# A minibinder on a cyclic nucleotide-binding domain

The surface covered by this binder belongs to a cyclic nucleotide-binding domain-containing protein from Chloroflexota. It has two parts: a stretch of β-strands with their connecting turns, and a helix near the C-terminus. Both mix nonpolar side chains with arginines. The binder has 75 residues and three helices. All structures and effects on binding described here are computed, and none has been measured.

Target sequence: MATPQIIEALERCELFSTVDPRGIEEIARLCTVETCGAGDTVTHQGEFSRRVYLIAEGQVAIVRSVNLGGREATMTIEILGRGRGFGCASILCDPCSVTASAVCQKPTTLVSLEGADLRDIMEAHPAMGFKVMERLAQILVNRLRAAYGAMDTFR

Starting binder: PPSTEDKALRIPSRHDENLPEIDDDDDEDPHARFARNMQLLSEAVLEELEDDDDDDARELLIEIFIDYALTSIFI

Predicted structure:
Amino acid sequence: MATPQIIEALERCELFSTVDPRGIEEIARLCTVETCGAGDTVTHQGEFSRRVYLIAEGQVAIVRSVNLGGREATMTIEILGRGRGFGCASILCDPCSVTASAVCQKPTTLVSLEGADLRDIMEAHPAMGFKVMERLAQILVNRLRAAYGAMDTFR
Amino acid sequence: PPSTEDKALRIPSRHDENLPEIDDDDDEDPHARFARNMQLLSEAVLEELEDDDDDDARELLIEIFIDYALTSIFI
Repeated sequence: MATPQIIEALERCELFSTVDPRGIEEIARLCTVETCGAGDTVTHQGEFSRRVYLIAEGQVAIVRSVNLGGREATMTIEILGRGRGFGCASILCDPCSVTASAVCQKPTTLVSLEGADLRDIMEAHPAMGFKVMERLAQILVNRLRAAYGAMDTFR
Repeated sequence: PPSTEDKALRIPSRHDENLPEIDDDDDEDPHARFARNMQLLSEAVLEELEDDDDDDARELLIEIFIDYALTSIFI
């Protein structure tokens, strides 16, 4: 049986927001629960990951470092709270190169699962799989459109 | 200012000012919120560039923002 904490994290997540309770239970069986302290790095930029992470409680900063002409600059891309997730590219890539580090800002509880396992269950349940992939595609389209809009500021 | 060489780009968001947990219980479209936040960031970056009237610095900050925007898509 999946714990209530895992179920709640899945139910709050946009990616799974159209999945019915039976589908949520199936996905929950793939999940594990982890904790991290302030300053702990969950995924490291430049390394590979196979997992999707959901924040059940706490706060995670997505941080990117770049080298610009021999100088290192660090950017906080976004700070994610309860109900948010990161690492969704692992559903499509196995493994995926991590483009930004995920650093816990305070004591944080994460619910995570392997992207490949999620992919397998979606293939076994095509109606649910379509709903999940449709939401993922919509999230990506929305973010891409926002990026194009923001880049127009510099024209 | 010459301080931009090793410093993180400051993002005009509620996160780095010791904000508490994020609460998303309003009925605002989360995608519209994402887009607005990214636009506000690009405008803050542009304001910094316009204060500096240096074409090389302008190009560099634009490249930083593009890297940010691309990274934001796949988090």

In the starting model, the binder's first helix lies along the strands, its second follows the target helix, and its third reaches both. Substitutions always refer to the binder. Each variant is built on the running best, initially the starting design, and compared with it.

## Pro12Leu/Ser42Gly/Ser72Ala/Ile75Val

This variant scores far above the starting design and becomes the running best. In the first helix, Pro12 has no steady contact, whereas leucine packs against target Met75 and restores a backbone NH. Binder residues 5, 8 and 9 also settle against target Leu68. Gly42 gives up the serine's hydrogen bond to target Thr153, and Ala72 stays peripheral. Val75 loses contact with target Glu78 but still meets target Ile62 and bonds to the Gly87 backbone. Better seating of the first helix is a plausible source of the gain, although no substitution is tested alone.

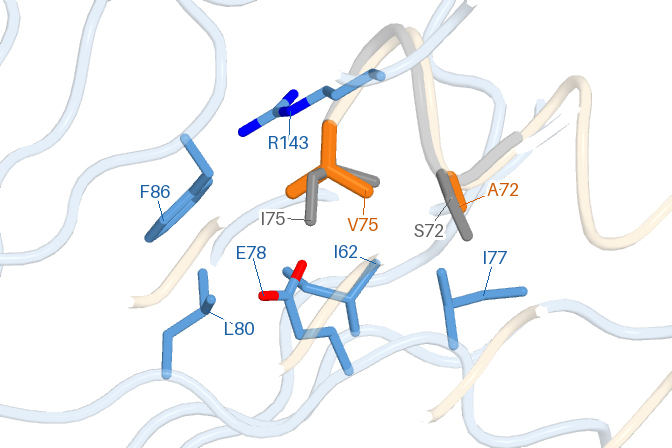
Ile75Val and Ser72Ala near target Ile62, Ile77, Glu78 and Arg143, with old side chains in gray, new ones in orange and target residues in blue. In every panel, a dashed line is a polar contact in that particular model; the text follows the consensus of the predictions, so the two can differ.

## Ser3Met/His31Gln

The pair scores above the running best and is carried forward. His31, in the second helix, hydrogen-bonds to target Glu14 and rests on Ile139, while glutamine only grazes that area. Met3 finds no steady partner, and the salt bridge from binder Asp6 to target Arg71 disappears. These losses do not explain the improvement.

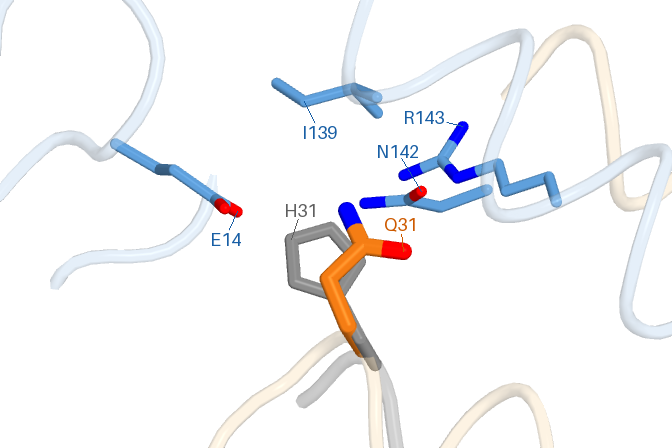
His31Gln beside target Glu14, Ile139, Asn142 and Arg143.

## Gln31Met/Ala57Leu/Ile64Val

With these three substitutions, the design scores below the running best. Met31 gains packing against target Asn142 and Arg143, and position 57 remains out of contact. In the third helix, the shorter Val64 only brushes target Leu68, on which isoleucine packs. Binder Thr71 also loses its hydrogen bond to target Arg64. The mixed changes leave the cause open.

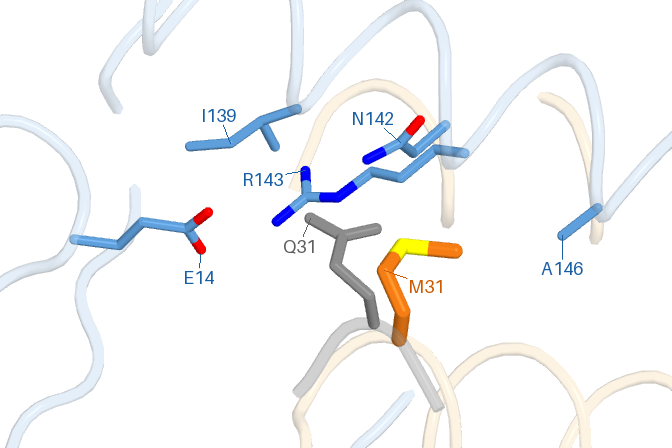
Gln31Met with target Glu14, Asn142, Arg143 and Ala146.

## Leu12Asp/Asp67Gln/Tyr68Phe

This combination scores far below the running best. Asp12 puts a charge where leucine covers the nonpolar target Met75. Gln67 can hydrogen-bond to target Arg64 but cannot replace the aspartate's salt bridge. Phe68 packs broadly on the strands, yet lacks the hydroxyl that bonds to the backbone of target Ile77. Extra nonpolar contact apparently fails to make up for these losses.

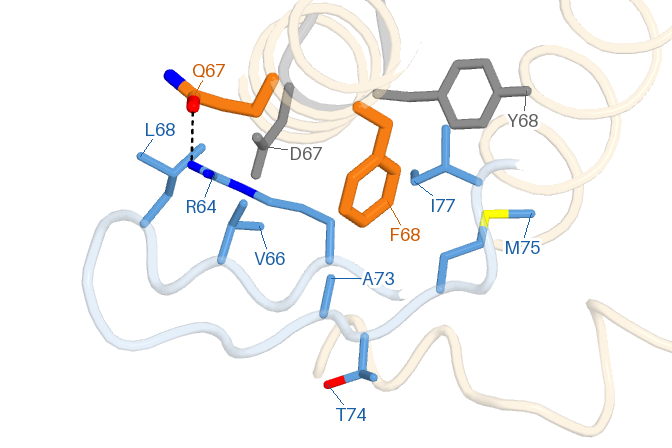
Tyr68Phe and Asp67Gln against target Arg64, Val66, Met75 and Ile77.

## Ile22Ser/Gln31Leu/Ala44Met/Ile64Val

The variant scores below the running best. Ile22, late in the first helix, packs on target Ile79 and makes a backbone hydrogen bond to target Gln59; the small, polar serine keeps neither. Leu31 reaches target Asn142, Met44 has no steady contact, and Val64 again draws back from target Leu68. Uncovering Ile79 may contribute to the decline.

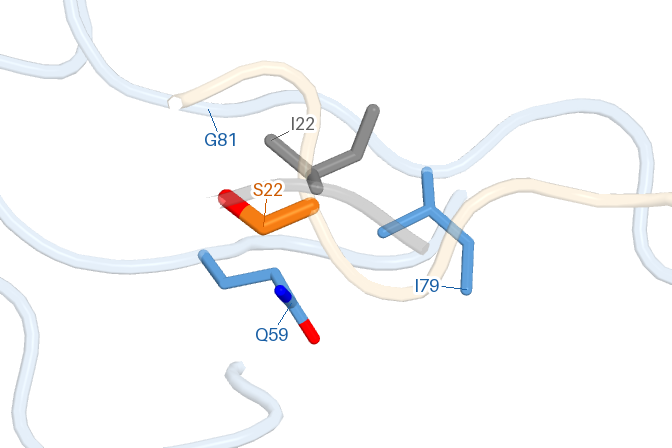
Ile22Ser near target Gln59, Ile79 and Gly81.

## Phe65Gly/Asp67Gln

Together, these third-helix substitutions score far below the running best. The Phe65 ring covers Ala150, Met151 and Phe154 on the target helix. Glycine leaves that patch largely bare and is also a poor helix former. Gln67 once more reduces the salt bridge with target Arg64 to a hydrogen bond. Either change could be costly.

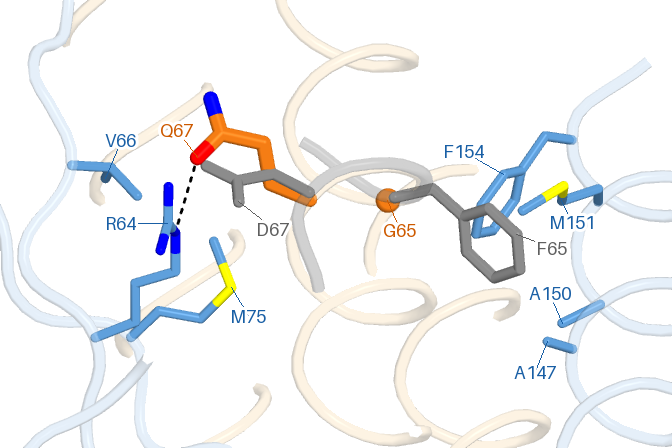
Asp67Gln and Phe65Gly with target Arg64, Ala150, Met151 and Phe154.

## Ala8Pro/Leu12Phe/Phe65Met

This variant scores far below the running best. Its position on the target is too uncertain for new contacts to be read. The original residues touch target Leu68, Met75 and the patch around Phe154, respectively, so several sites are altered at once. Proline may also distort the first helix.

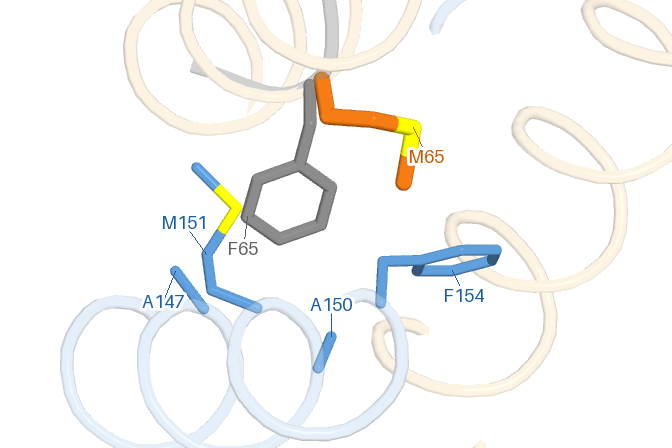
Phe65Met near target Ala147, Ala150, Met151 and Phe154.

## Leu9Met/Asp16Gly/Asp25Glu

The result is about level with the running best, which stays in place. Met9 keeps contact with target Arg71 and trades Leu68 for target Ala73. Gly16 loses a hydrogen bond to target Thr76, and Glu25, in a loop, loses the salt bridge to target Arg82. These polar contacts seem dispensable here, perhaps because water competes for them.

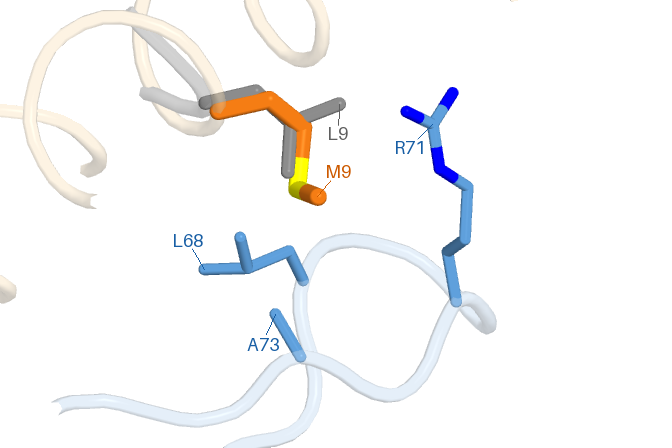
Leu9Met among target Leu68, Arg71 and Ala73.

## Ile22Ser/Ala72Thr/Ile73Ala

These substitutions score far below the running best. Ser22 now hydrogen-bonds to target Arg84 and, backbone to backbone, to Ile79 and Gly81. Thr72 takes over the backbone bond to target Arg143, but Ala73 cannot reproduce the isoleucine's packing on Arg143 and Leu144. Binder Val75 also loses its bond to target Gly87. The new polar contacts appear not to compensate for a dislodged binder tail.

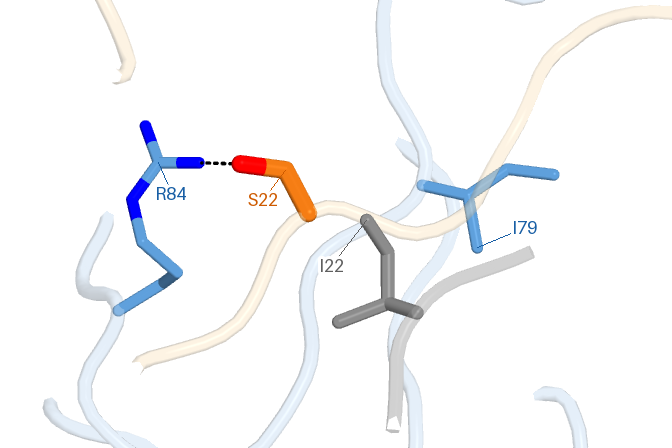
Ile22Ser near target Ile79 and Arg84, with the old binder laid onto the new pose.

## Glu5Ile/Ala8Asn/Gln31Met

Here the design scores far below the running best. Ile5 keeps the glutamate's contact with target Leu68 and adds Gly69, while Met31 again packs on target Asn142 and Arg143. Asn8 scarcely meets Leu68, against which alanine fits. A polar amide may suit that nonpolar spot poorly, but the contacts hardly account for so large a drop.

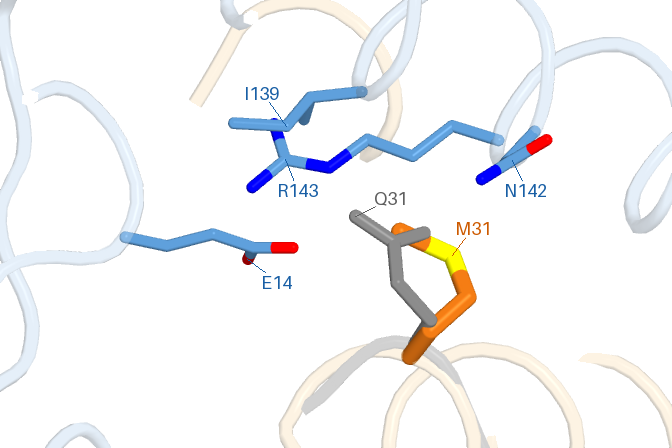
Gln31Met beside target Glu14, Ile139, Asn142 and Arg143.

## Glu5Ala/Phe34Arg/Ile73Phe

The three changes score far below the running best. In the second helix, Phe34 lies on target Arg143 and Ala146. Arginine leaves that site and forms a salt bridge with target Glu78, but brings its positive charge close to target Arg84 and Arg143. Ala5 still touches target Leu68, and Phe73 keeps the isoleucine's contacts while adding target Leu140. Repulsion and lost packing at position 34 are a reasonable explanation, though the larger residue at 73 may matter too.

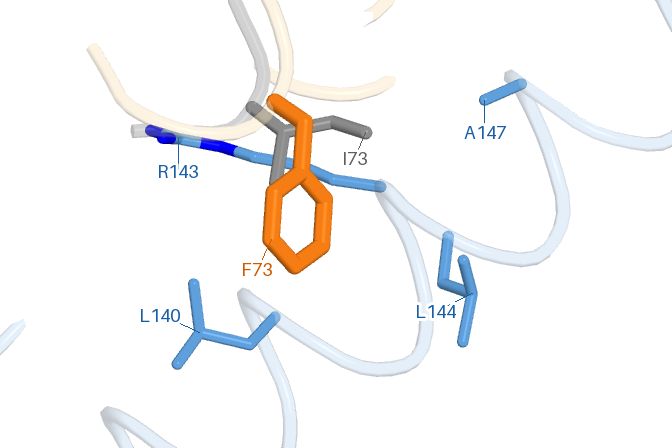
Ile73Phe against target Leu140, Arg143, Leu144 and Ala147.

## Leu12Phe/Gln31Val

This pair scores below the running best. Phe12 extends from target Met75 onto Val66 and Ala73, and Val31 packs on target Asn142. However, binder Asp67 loses its packing on target Arg64 and Met75, and binder Thr71 its hydrogen bond to Arg64. The bulky ring may disturb the third helix, which shares this surface.

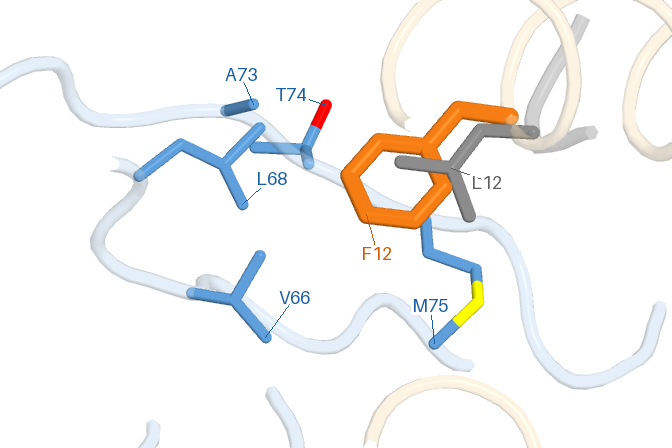
Leu12Phe over target Val66, Leu68, Ala73 and Met75.

## Leu49Ala/Phe65Ala/Ile73Met

The variant scores far below the running best. Ala49 loses a faint contact with target Phe154, and Ala65 retains only Met151 from the patch that the ring covers. Met73 leaves target Arg143 and Leu144 to pack on Ala89 and bond to the backbone of Gly87 and Cys88, while binder Val75 loses its Gly87 bond. The third helix seems to give up two holds on the target helix.

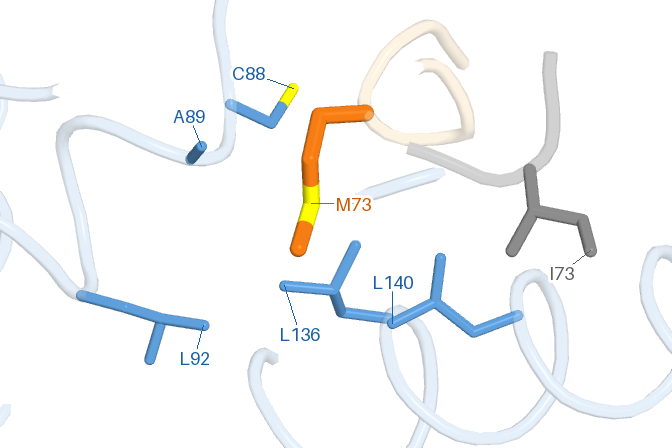
Ile73Met near target Cys88, Ala89 and Leu140, with the old binder laid onto the new pose.

## Phe34Gln/Leu46Tyr/Phe65Ile/Val75Gln

This set scores below the running best. Gln34 hydrogen-bonds to the backbone of target Arg143 but leaves Ala146, and Tyr46 loses the leucine's light touch on target Thr153 and Phe154. Ile65 packs only on Phe154. Gln75 keeps the valine's contacts and adds a hydrogen bond to target Glu78. Reduced coverage of the target helix probably outweighs the added bonds.

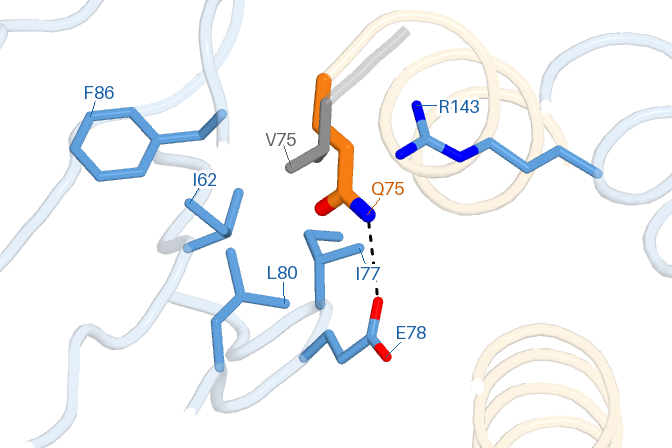
Val75Gln with target Ile62, Ile77, Glu78 and Phe86.

## Pro20Phe/Asp23Ala/Gln31Met

This variant scores above the running best and replaces it. Neither Pro20 nor Asp23 has a steady contact, but Phe20 and Ala23 both pack on target Ile79, taking over from binder Ile22. Binder Asp24 gains a hydrogen bond to target Gln59 and is no longer near the like charge of Glu57. Met31 makes the same contacts as in two lower-scoring variants, which suggests, without proving, that the gain comes from the changes around Ile79.

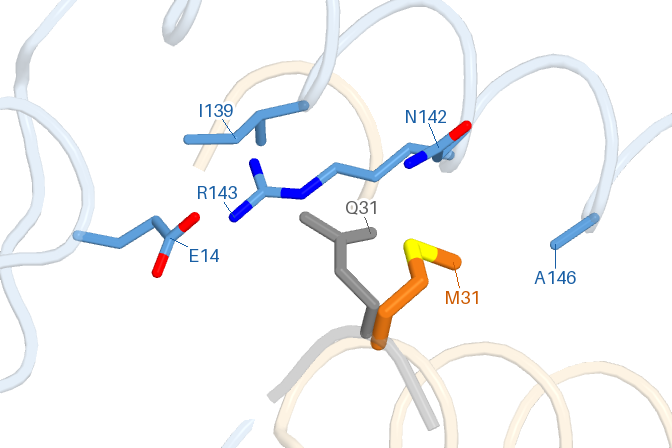
Gln31Met near target Ile139, Asn142, Arg143 and Ala146.

## Asp16Gln/Ile64Val/Phe65Tyr

The design scores above the running best, and all three substitutions are kept. Tyr65 preserves the ring's packing on target Ala150, Met151 and Phe154 and adds a hydrogen bond to the backbone of Ala147. Gln16 keeps the bond to target Thr76 and now packs against it too. Val64 loosens contact with target Leu68, as it does in two lower-scoring variants, so the other two changes are likelier contributors. The salt bridge from binder Asp6 to target Arg71 also returns.

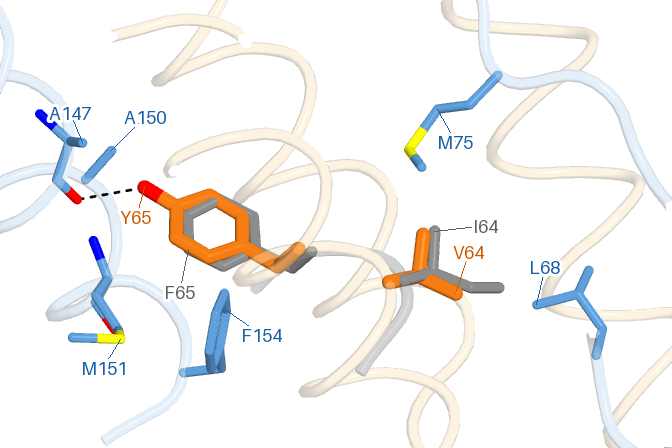
Phe65Tyr and Ile64Val with target Leu68, Ala147, Ala150, Met151 and Phe154.

## Glu5Lys/Met31Asn/Ala35Val/Ile62Leu

These substitutions score far below the running best. Glu5 lies against target Leu68, Gly69 and Arg71, whereas lysine keeps only Gly69, possibly repelled by the arginine. Asn31 trades packing on target Asn142 and Arg143 for a hydrogen bond to Glu14. Val35 still grazes target Ala146, and Leu62 still meets target Phe154. Binder Tyr65 loses its bond to target Ala147, so the cost may be spread over several sites.

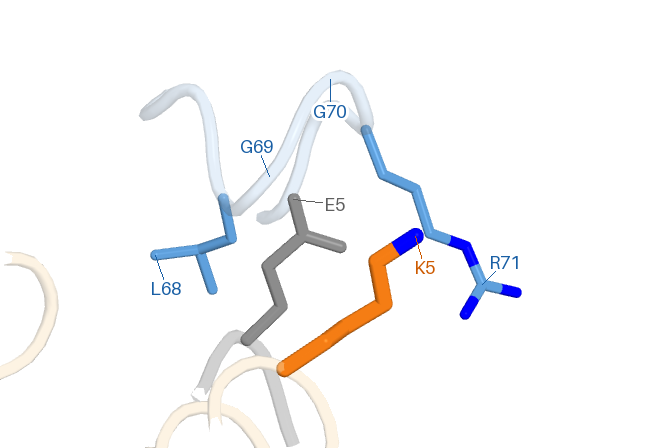
Glu5Lys at target Leu68, Gly69, Gly70 and Arg71.

## Glu5Lys/Phe20Gln/Ala23Gln/Leu60Met

This combination scores below the running best. Lys5 hydrogen-bonds to the backbone of target Gly69 but again leaves Leu68 and Arg71, and binder Asp6 loses its salt bridge. Gln20 still touches target Ile79, though with a more polar side chain, while Gln23 loses contact. Met60, like the leucine, only skims the target. Both ends of the first helix appear less well matched.

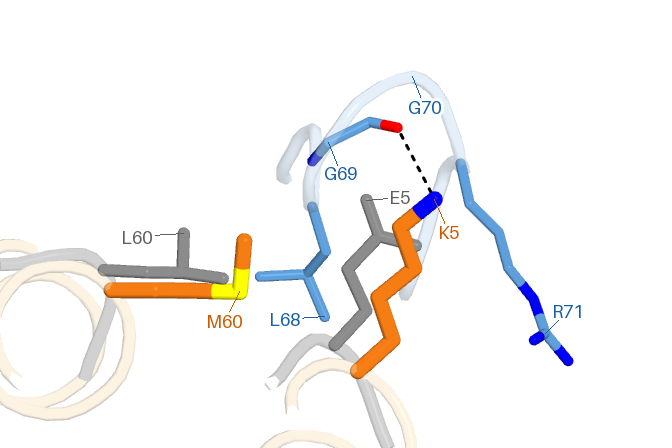
Glu5Lys and Leu60Met near target Leu68, Gly69 and Arg71.

## The resulting design

The best design overall is the one completed by Asp16Gln/Ile64Val/Phe65Tyr. It also carries Ser3Met, Pro12Leu, Pro20Phe, Asp23Ala, His31Met, Ser42Gly, Ser72Ala and Ile75Val. It scores far above the start, with a confidently predicted interface.

Final binder: PPMTEDKALRILSRHQENLFEIADDDDEDPMARFARNMQLLGEAVLEELEDDDDDDARELLIEVYIDYALTAIFV

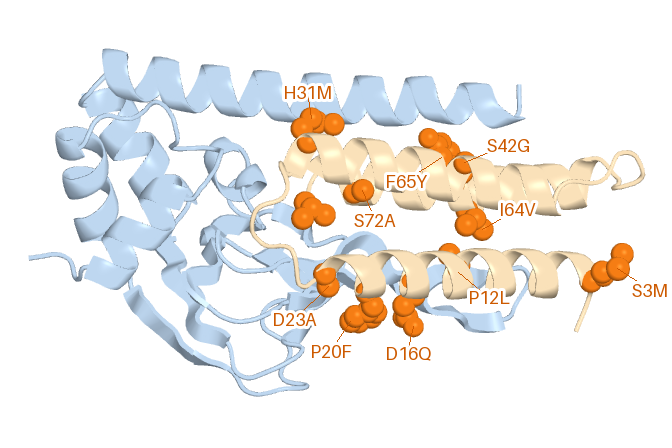
The whole final complex, with the target in pale blue, the binder in pale orange and side chains that differ from the start as orange spheres.

## What this target wants from a binder

Because substitutions always come in groups, preferences at single positions are inferences. On the target helix, the predictions favor an aromatic ring at binder position 65 to cover Ala150, Met151 and Phe154, with tyrosine also reaching the Ala147 backbone. They favor phenylalanine at 34 and isoleucine at 73, both against target Arg143.

On the strands, they favor leucine at binder position 12 for target Met75, alanine at 8 for target Leu68, and nonpolar residues at 20 and 23 for target Ile79. The polar contacts to retain are binder Asp67 with target Arg64, binder Tyr68 with the target Ile77 backbone, and the backbone bond from binder position 75 to target Gly87. Glutamate is preferred at position 5, near target Arg71.

The predictions disfavor positive charge beside the target's arginines, small or nonaromatic residues at 65, and aspartate or phenylalanine at 12. Added hydrogen bonds seem most useful when the existing nonpolar packing is preserved.